The target is the effector-associated domain 2-containing protein from Streptomyces.

Target sequence: MTLFLRLTGELSTLSCMADPQGRAQFASVLGEQLDRPVDLRGTRLREDVVVMVRAALNAPYGDRGLASVVRLLEGAQAAATVERILDEPS

Starting binder sequence: DDDDEDKKKAKKLKRRAKFLIQAAKSLIKRFKENGGDPDVIRVLERALKRLKRLLKKVTAAQKKGKNPDIKKLKEEIKRILKAMISVLAAAN

Structure prediction before any mutation:
């Protein structure tokens, strides 16, 4: 399973992703971390998460930036899962 | 118009600051409960205080019918966020 798909699956499980406002707030903080705006449509969970993961993977050190935002907003356990995904050989 | 755009941006920045305040409170609680590094707790508490002060500034400007300085607010939130992330990375 590709890195993109694994991150998308994991982020989709985060409690903040359950509603559009939580996704918008996560994306706002992620955009600050990446120094790039992350603009969501805000209609569908999977679509919004795809946008966030793509933004992170396309930014310099954005994969670790994503983990940092998860650690900040969802805690150490969720961040450890993201970091494990990033550290796995593909 | 420019004033309407600044009002929208200020509202968005207030929500972001409130969201970060809740995150900081949760982190501080978890670090204190788990015997976390007091230096990390101190940095997080300073970040929380800065975020609360920022919210007070925006609210005071809005009560006077004024738009806050959007560039300064964005920069301050960015600096606070980077400080929080940096101290959490060092605590690993």
């Amino acid at each position: 399973m590709t890195l993109f798909l694994r991150l998308t699956g994991e982020l989709s499980t985060l409690s903040c992703m359950a509603d559009p406002q939580g996704r918008a707030q996560f994306a706002s903080v992620l955009g600050e971390q990446l120094d790039r705006p992350v603009d969501l449509r805000g209609t569908r969970l999977r679509e919004d998460v795809v946008v966030m993961v793509r933004a992170a993977l396309n930014a310099p050190y954005g994969d670790r930036g994503l983990a940092s935002v998860v650690r900040l907003l969802e805690g150490a356990q969720a961040a450890a899962t993201v970091e494990r995904i990033l550290d796995e050989p593909s | 118009d420019d004033d309407d755009e600044d009002k929208k941006k200020a509202k968005k920045l207030k929500r972001r600051a409130k969201f970060l305040i809740q995150a900081a409170k949760s982190l501080i609680k978890r670090f204190k409960e788990n015997g976390g590094d007091p230096d990390v707790i101190r940095v997080l508490e300073r970040a929380l205080k800065r975020l609360k002060r920022l919210l007070k500034k925006v609210t005071a400007a809005q009560k006077k019918g004024k738009n806050p300085d959007i560039k300064k607010l964005k920069e301050e939130i960015k600096r606070i966020l980077k400080a929080m992330i940096s101290v959490l990375a060092a605590a690993n």

All structures and changes in binding described here are computed predictions rather than measurements.

## Positions 15 and 88

The first mutant has glutamine in place of binder Arg15, which grazes target Gln25, and tyrosine in place of Leu88, which rests against target Leu72. It ranks worse, so the starting design remains the baseline. No reliable binding mode emerges, and the two effects cannot be separated.

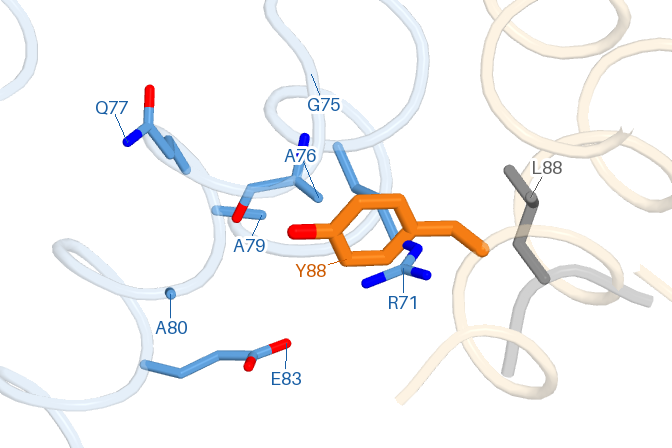
Tyrosine (orange) in place of Leu88 (gray), overlaid on the earlier pose, with target residues including Arg71 and Ala76 in blue. In every panel, a dashed line is a polar contact in that particular model; only those that persist from model to model count as bonds in the text.

## Positions 81 and 92

Valine is introduced in place of Leu81, which contacts target Val29 and Glu32, and isoleucine in place of Asn92, which hydrogen-bonds to target Arg71. Predicted affinity is essentially unchanged, and the baseline stays. Val81 only brushes target Val29 and Leu72, and Ile92 scarcely reaches Arg71. The contacts do not explain why these losses cost so little.

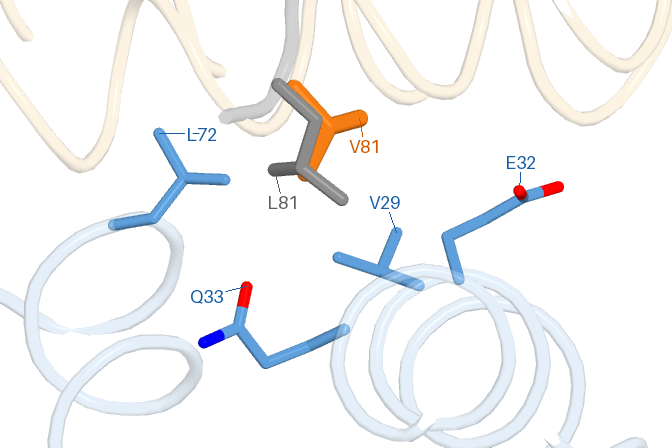
Valine in place of Leu81, with target Val29, Glu32, Gln33 and Leu72.

## Positions 9 and 74

This mutant carries leucine in place of Lys9, which has no consistent target contact, and histidine in place of Lys74, which just reaches target Glu32. The modelled interface improves, and the mutant becomes the baseline. Leu9 remains out of contact, whereas His74 lies against Glu32 and hydrogen-bonds to it. A ring may hold its donor more steadily than flexible lysine does, although neither substitution is tested alone.

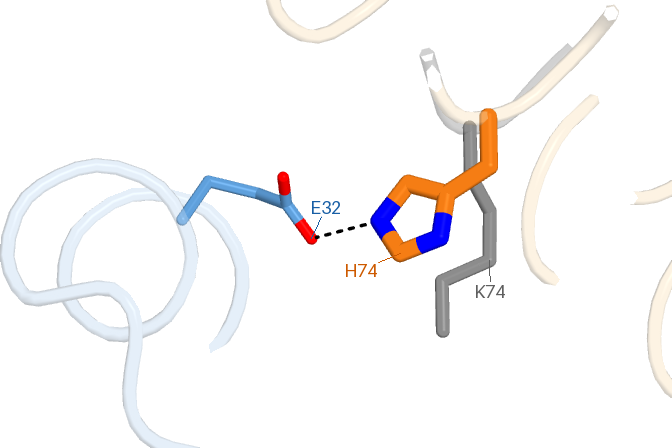
Histidine in place of Lys74, beside target Glu32.

## Positions 23 and 82

Valine in place of Ala23, which grazes target Leu72 and Leu73, accompanies leucine in place of Lys82, which hydrogen-bonds to the backbone of target Gln33. The pair is predicted to stabilize the complex and is carried forward. Val23 nestles against both leucines, Leu82 has no lasting target contact, and binder Ile77 now meets target Glu32. Added hydrophobic contact plausibly outweighs the lost hydrogen bond.

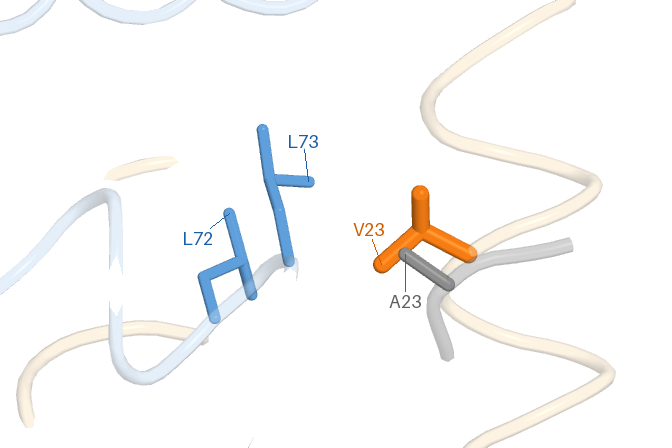
Valine in place of Ala23, with target Leu72 and Leu73.

## Positions 81 and 84

Methionine stands in place of Leu81, a neighbor of target Val29 and Glu32, and alanine in place of Met84, which contacts target Leu72. The mutant ranks far worse and is discarded. Its placement on the target is uncertain. Alanine may leave a gap over Leu72, and flexible methionine may fit position 81 less well.

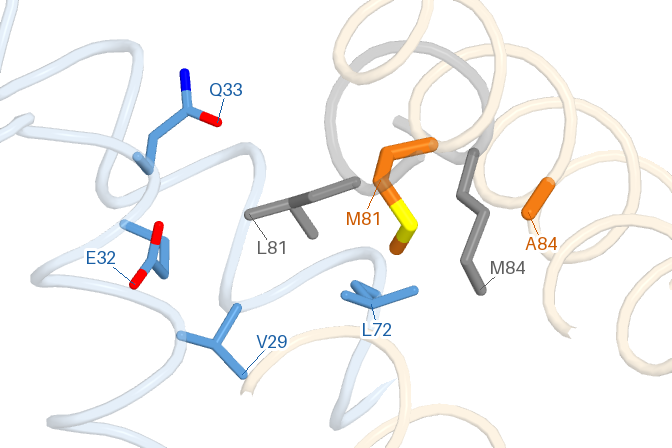
Methionine in place of Leu81 and alanine in place of Met84, with target Val29, Glu32, Gln33 and Leu72.

## Positions 19 and 88

The substitutions are threonine in place of Phe19, which spans target Gln25, Val29 and Leu73, and tyrosine in place of Leu88, which now contacts target Arg71 and Leu72. They are predicted to destabilize the complex severely and are dropped. No dependable pose is found. Threonine probably covers too little of the ring's footprint, but Tyr88, also present in the unsuccessful first mutant, may contribute.

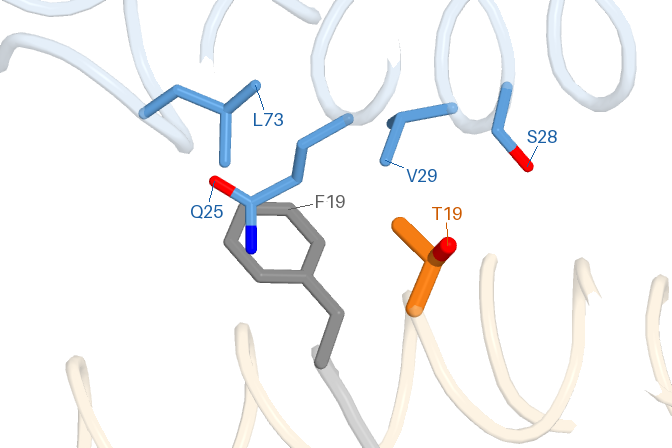
Threonine in place of Phe19, with target Gln25, Ser28, Val29 and Leu73.

## Positions 19 and 85

Glutamine in place of Phe19, the ring over target Gln25, Val29 and Leu73, is paired with histidine in place of Ile85, which contacts target Ser68. Predicted affinity decreases sharply, leaving the baseline unchanged. The binding mode is again unresolved. Both polar replacements of Phe19 are consistent with a need for hydrophobic bulk, though each has an accompanying substitution.

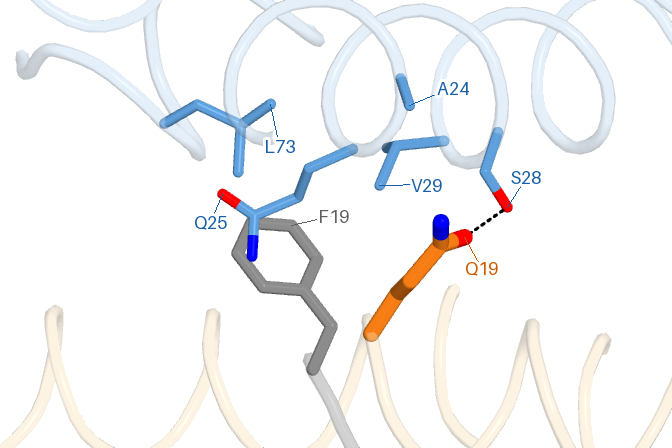
Glutamine in place of Phe19, with target residues including Gln25, Val29 and Leu73.

## Positions 16 and 84

Binder Arg16 lies along target Ser28 and Glu32, hydrogen-bonding to the serine's side chain and backbone and forming a salt bridge with the glutamate. The mutant has histidine in place of Arg16 and tryptophan in place of Met84, which touches target Leu72. It is greatly inferior by the score and is set aside. The binder cannot be placed with certainty. Histidine probably lacks arginine's reach and charge, while tryptophan may crowd Leu72.

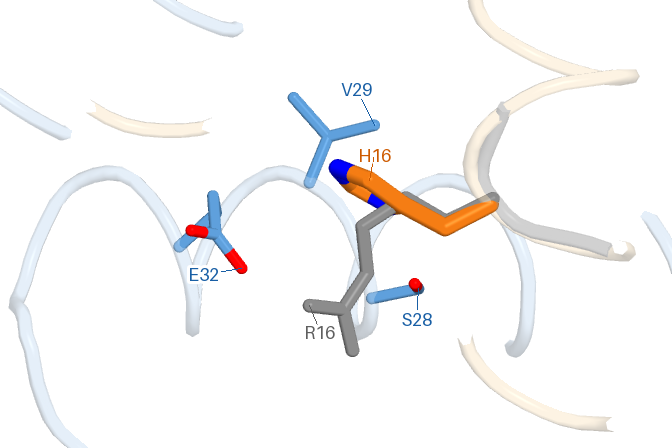
Histidine in place of Arg16, overlaid on the earlier pose, with target Ser28, Val29 and Glu32.

## Position 88

Proline in place of Leu88 alters a residue contacting target Arg71 and Leu72. The modelled interface deteriorates markedly, and the baseline is retained. Pro88 touches only Arg71, although binder Ile85 now reaches Leu72. Binder Arg16 loses its hydrogen bond to the backbone of target Ser28, and Ile77 parts from target Glu32. Proline lacks a backbone NH and may distort the third helix as well as removing hydrophobic contact.

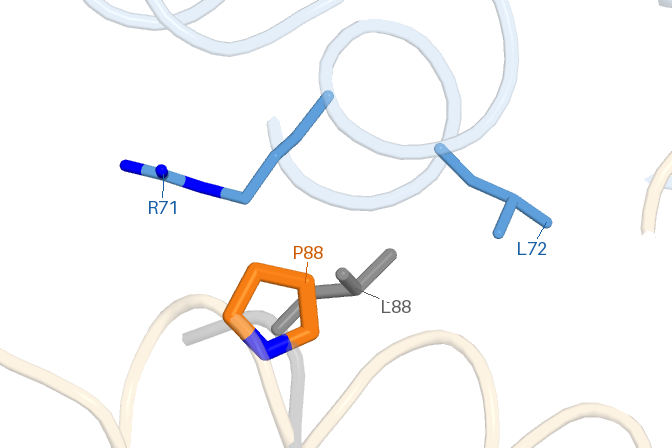
Proline in place of Leu88, with target Arg71 and Leu72.

## Positions 84 and 92

Phenylalanine in place of Met84, next to target Leu72, is combined with aspartate in place of Asn92, a hydrogen-bond partner of target Arg71. The mutant ranks worse and is not kept. Phe84 still contacts Leu72 and Asp92 forms a salt bridge with Arg71, but binder His74 loses its hydrogen bond to target Glu32. Either substitution might shift the helix enough to cause this.

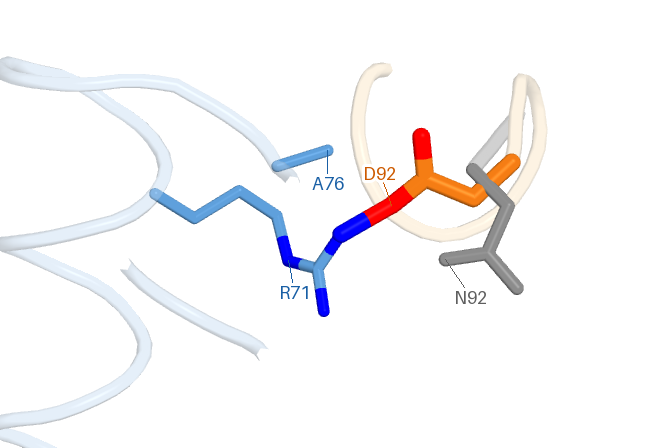
Aspartate in place of Asn92, with target Arg71 and Ala76.

## Position 16

Alanine is tested in place of Arg16, the partner of target Ser28 and Glu32. Predicted affinity decreases steeply, so arginine stays. Ala16 only skims Ser28, and a new salt bridge between binder Lys12 and target Asp39 does not compensate. This single substitution shows that Arg16 matters in the model, presumably through its hydrogen bonds and charge pairing.

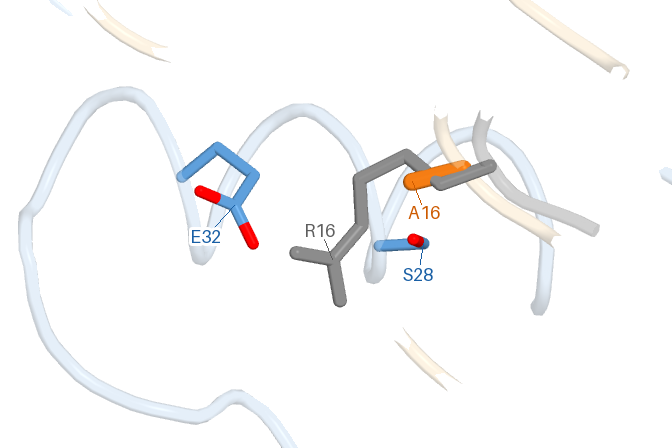
Alanine in place of Arg16, with target Ser28 and Glu32.

## Position 89

The next mutant has isoleucine in place of Ala89, which lightly touches target Arg71. It is superior by the score and becomes the baseline. Ile89 sits firmly against Arg71. Despite its charged tip, arginine has a hydrocarbon stem, which the larger nonpolar side chain probably covers better.

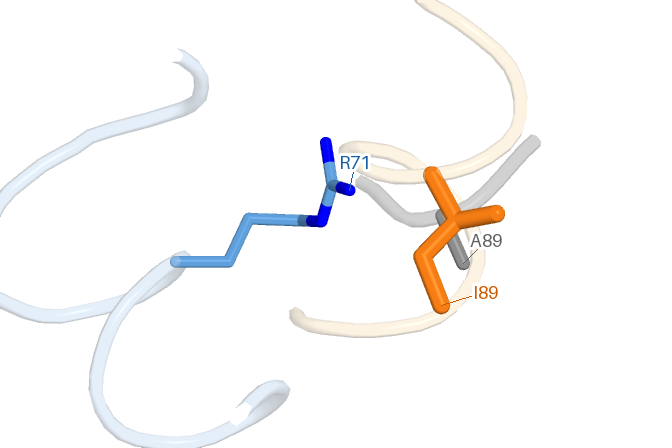
Isoleucine in place of Ala89, beside target Arg71.

## Positions 20 and 92

Asparagine in place of Leu20, which now only grazes target Val29 and Leu72, accompanies aspartate in place of Asn92, hydrogen-bonded to target Arg71. The pair is predicted to destabilize the complex strongly and is discarded. No trustworthy pose results. A polar amide may be poorly accommodated among hydrophobic neighbors at position 20, but this mutant cannot separate the substitutions.

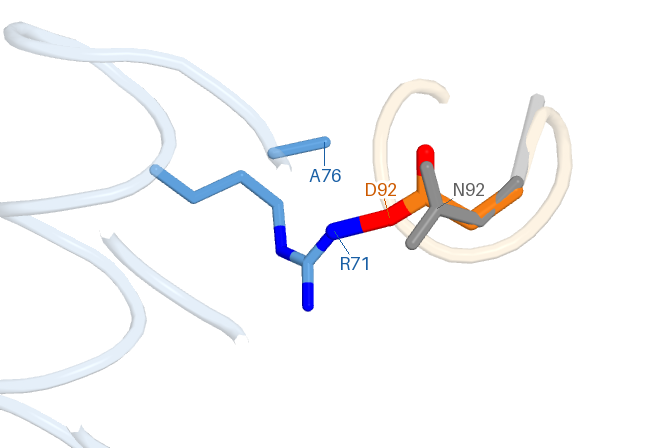
Aspartate in place of Asn92, near target Arg71 and Ala76.

## Positions 88 and 89

Here glutamine is in place of Leu88, which contacts target Arg71 and Leu72, and tyrosine in place of Ile89, which contacts Arg71. The mutant ranks much worse, and the baseline stands. Gln88 retains only Leu72, Tyr89 meets target Ser68 and Arg71, and binder Ile85 moves from Ser68 to Leu72. As with Pro88, Arg16 loses its hydrogen bond to the target backbone and Ile77 leaves target Glu32. The recurrence suggests that Leu88 helps seat the binder, although Tyr89 may also interfere.

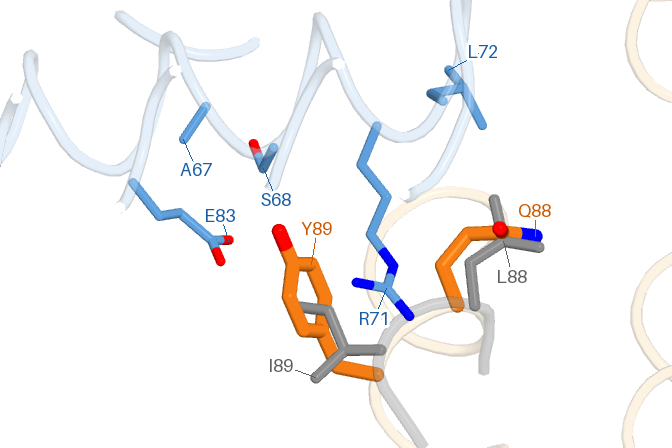
Glutamine in place of Leu88 and tyrosine in place of Ile89, with target residues including Ser68, Arg71 and Leu72.

## Positions 23 and 78

Phenylalanine in place of Val23, which contacts target Leu72 and Leu73, comes with arginine in place of Lys78, which touches target Glu32 and forms a salt bridge with Asp35. The modelled interface deteriorates severely, and neither is adopted. The pose becomes uncertain. Since arginine preserves the charge, an oversized ring at position 23 is the likelier, though unproven, cause.

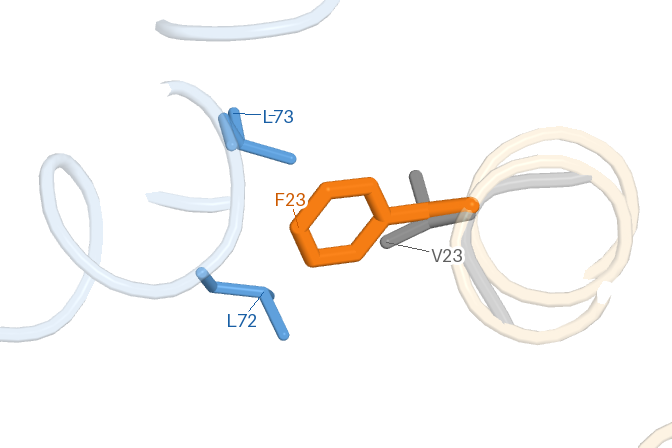
Phenylalanine in place of Val23, overlaid on the earlier pose, with target Leu72 and Leu73.

## Position 92

Aspartate in place of Asn92, which hydrogen-bonds to target Arg71, is now the sole substitution. Predicted affinity increases, giving a new baseline. Asp92 forms a salt bridge with Arg71, probably adding charge attraction with little change in shape. This implicates Asn20 in the earlier setback and, less directly, Phe84, which was tested before Ile89 was present.

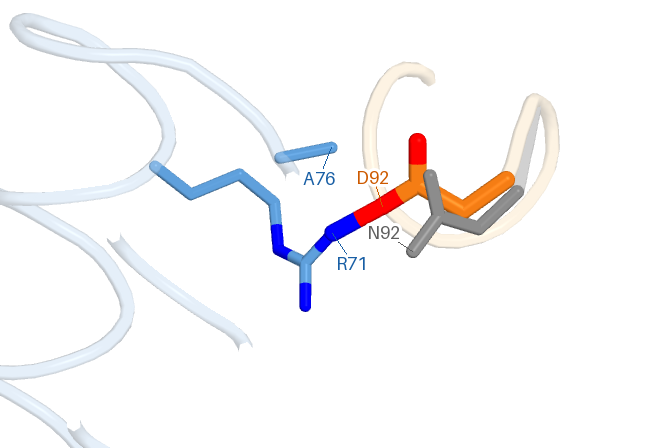
Aspartate in place of Asn92, shown with target Arg71 and Ala76.

## Positions 17 and 85

Threonine in place of Ala17, which has no persistent target contact, is joined by leucine in place of Ile85, which contacts target Ser68. The mutant is far inferior by the score and is not retained. Thr17 stays out of contact, while Leu85 touches target Ser68 and Leu72. Binder Arg16 and Lys78 fit less closely against target Ser28 and Asp35, respectively. These modest changes do not readily explain so large a decline.

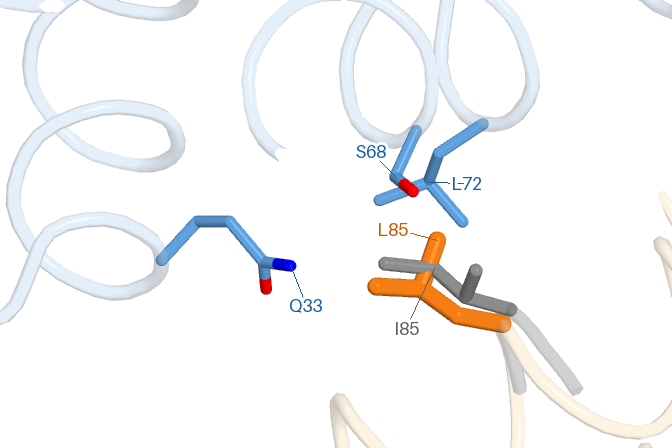
Leucine in place of Ile85, with target Gln33, Ser68 and Leu72.

## The resulting design and the target's preferences

The best design combines the substitutions Leu9, Val23, His74, Leu82, Ile89 and Asp92. It ranks far better than the starting design, and its interface is predicted with confidence.

Final binder sequence: DDDDEDKKLAKKLKRRAKFLIQVAKSLIKRFKENGGDPDVIRVLERALKRLKRLLKKVTAAQKKGKNPDIKKLHEEIKRILLAMISVLIAAD

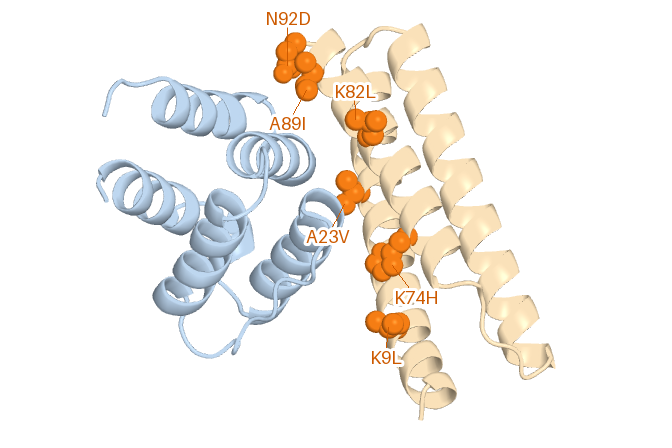
The final complex, with the target pale blue, the binder pale orange and side chains that differ from the start as orange spheres.

The predictions favor nonpolar side chains of well-matched size over target Val29, Leu72 and Leu73, supplied by binder Phe19, Val23, Leu81, Met84 and Leu88, with Ile85 against target Ser68. Around this patch they favor complementary polar groups: Arg16 for target Ser28 and Glu32, His74 for Glu32, and Lys78 for Asp35. Target Arg71 is best served by both a hydrophobic neighbor, Ile89, and an acidic partner, Asp92.

Single substitutions give the firmest support to Arg16, Leu88, Ile89 and Asp92, and argue against truncating Arg16 or putting proline at position 88. Paired substitutions suggest, less securely, avoiding polar residues at binder positions 19, 20 and 88, alanine at 84, and aromatic rings at 23, 84, 88 and 89.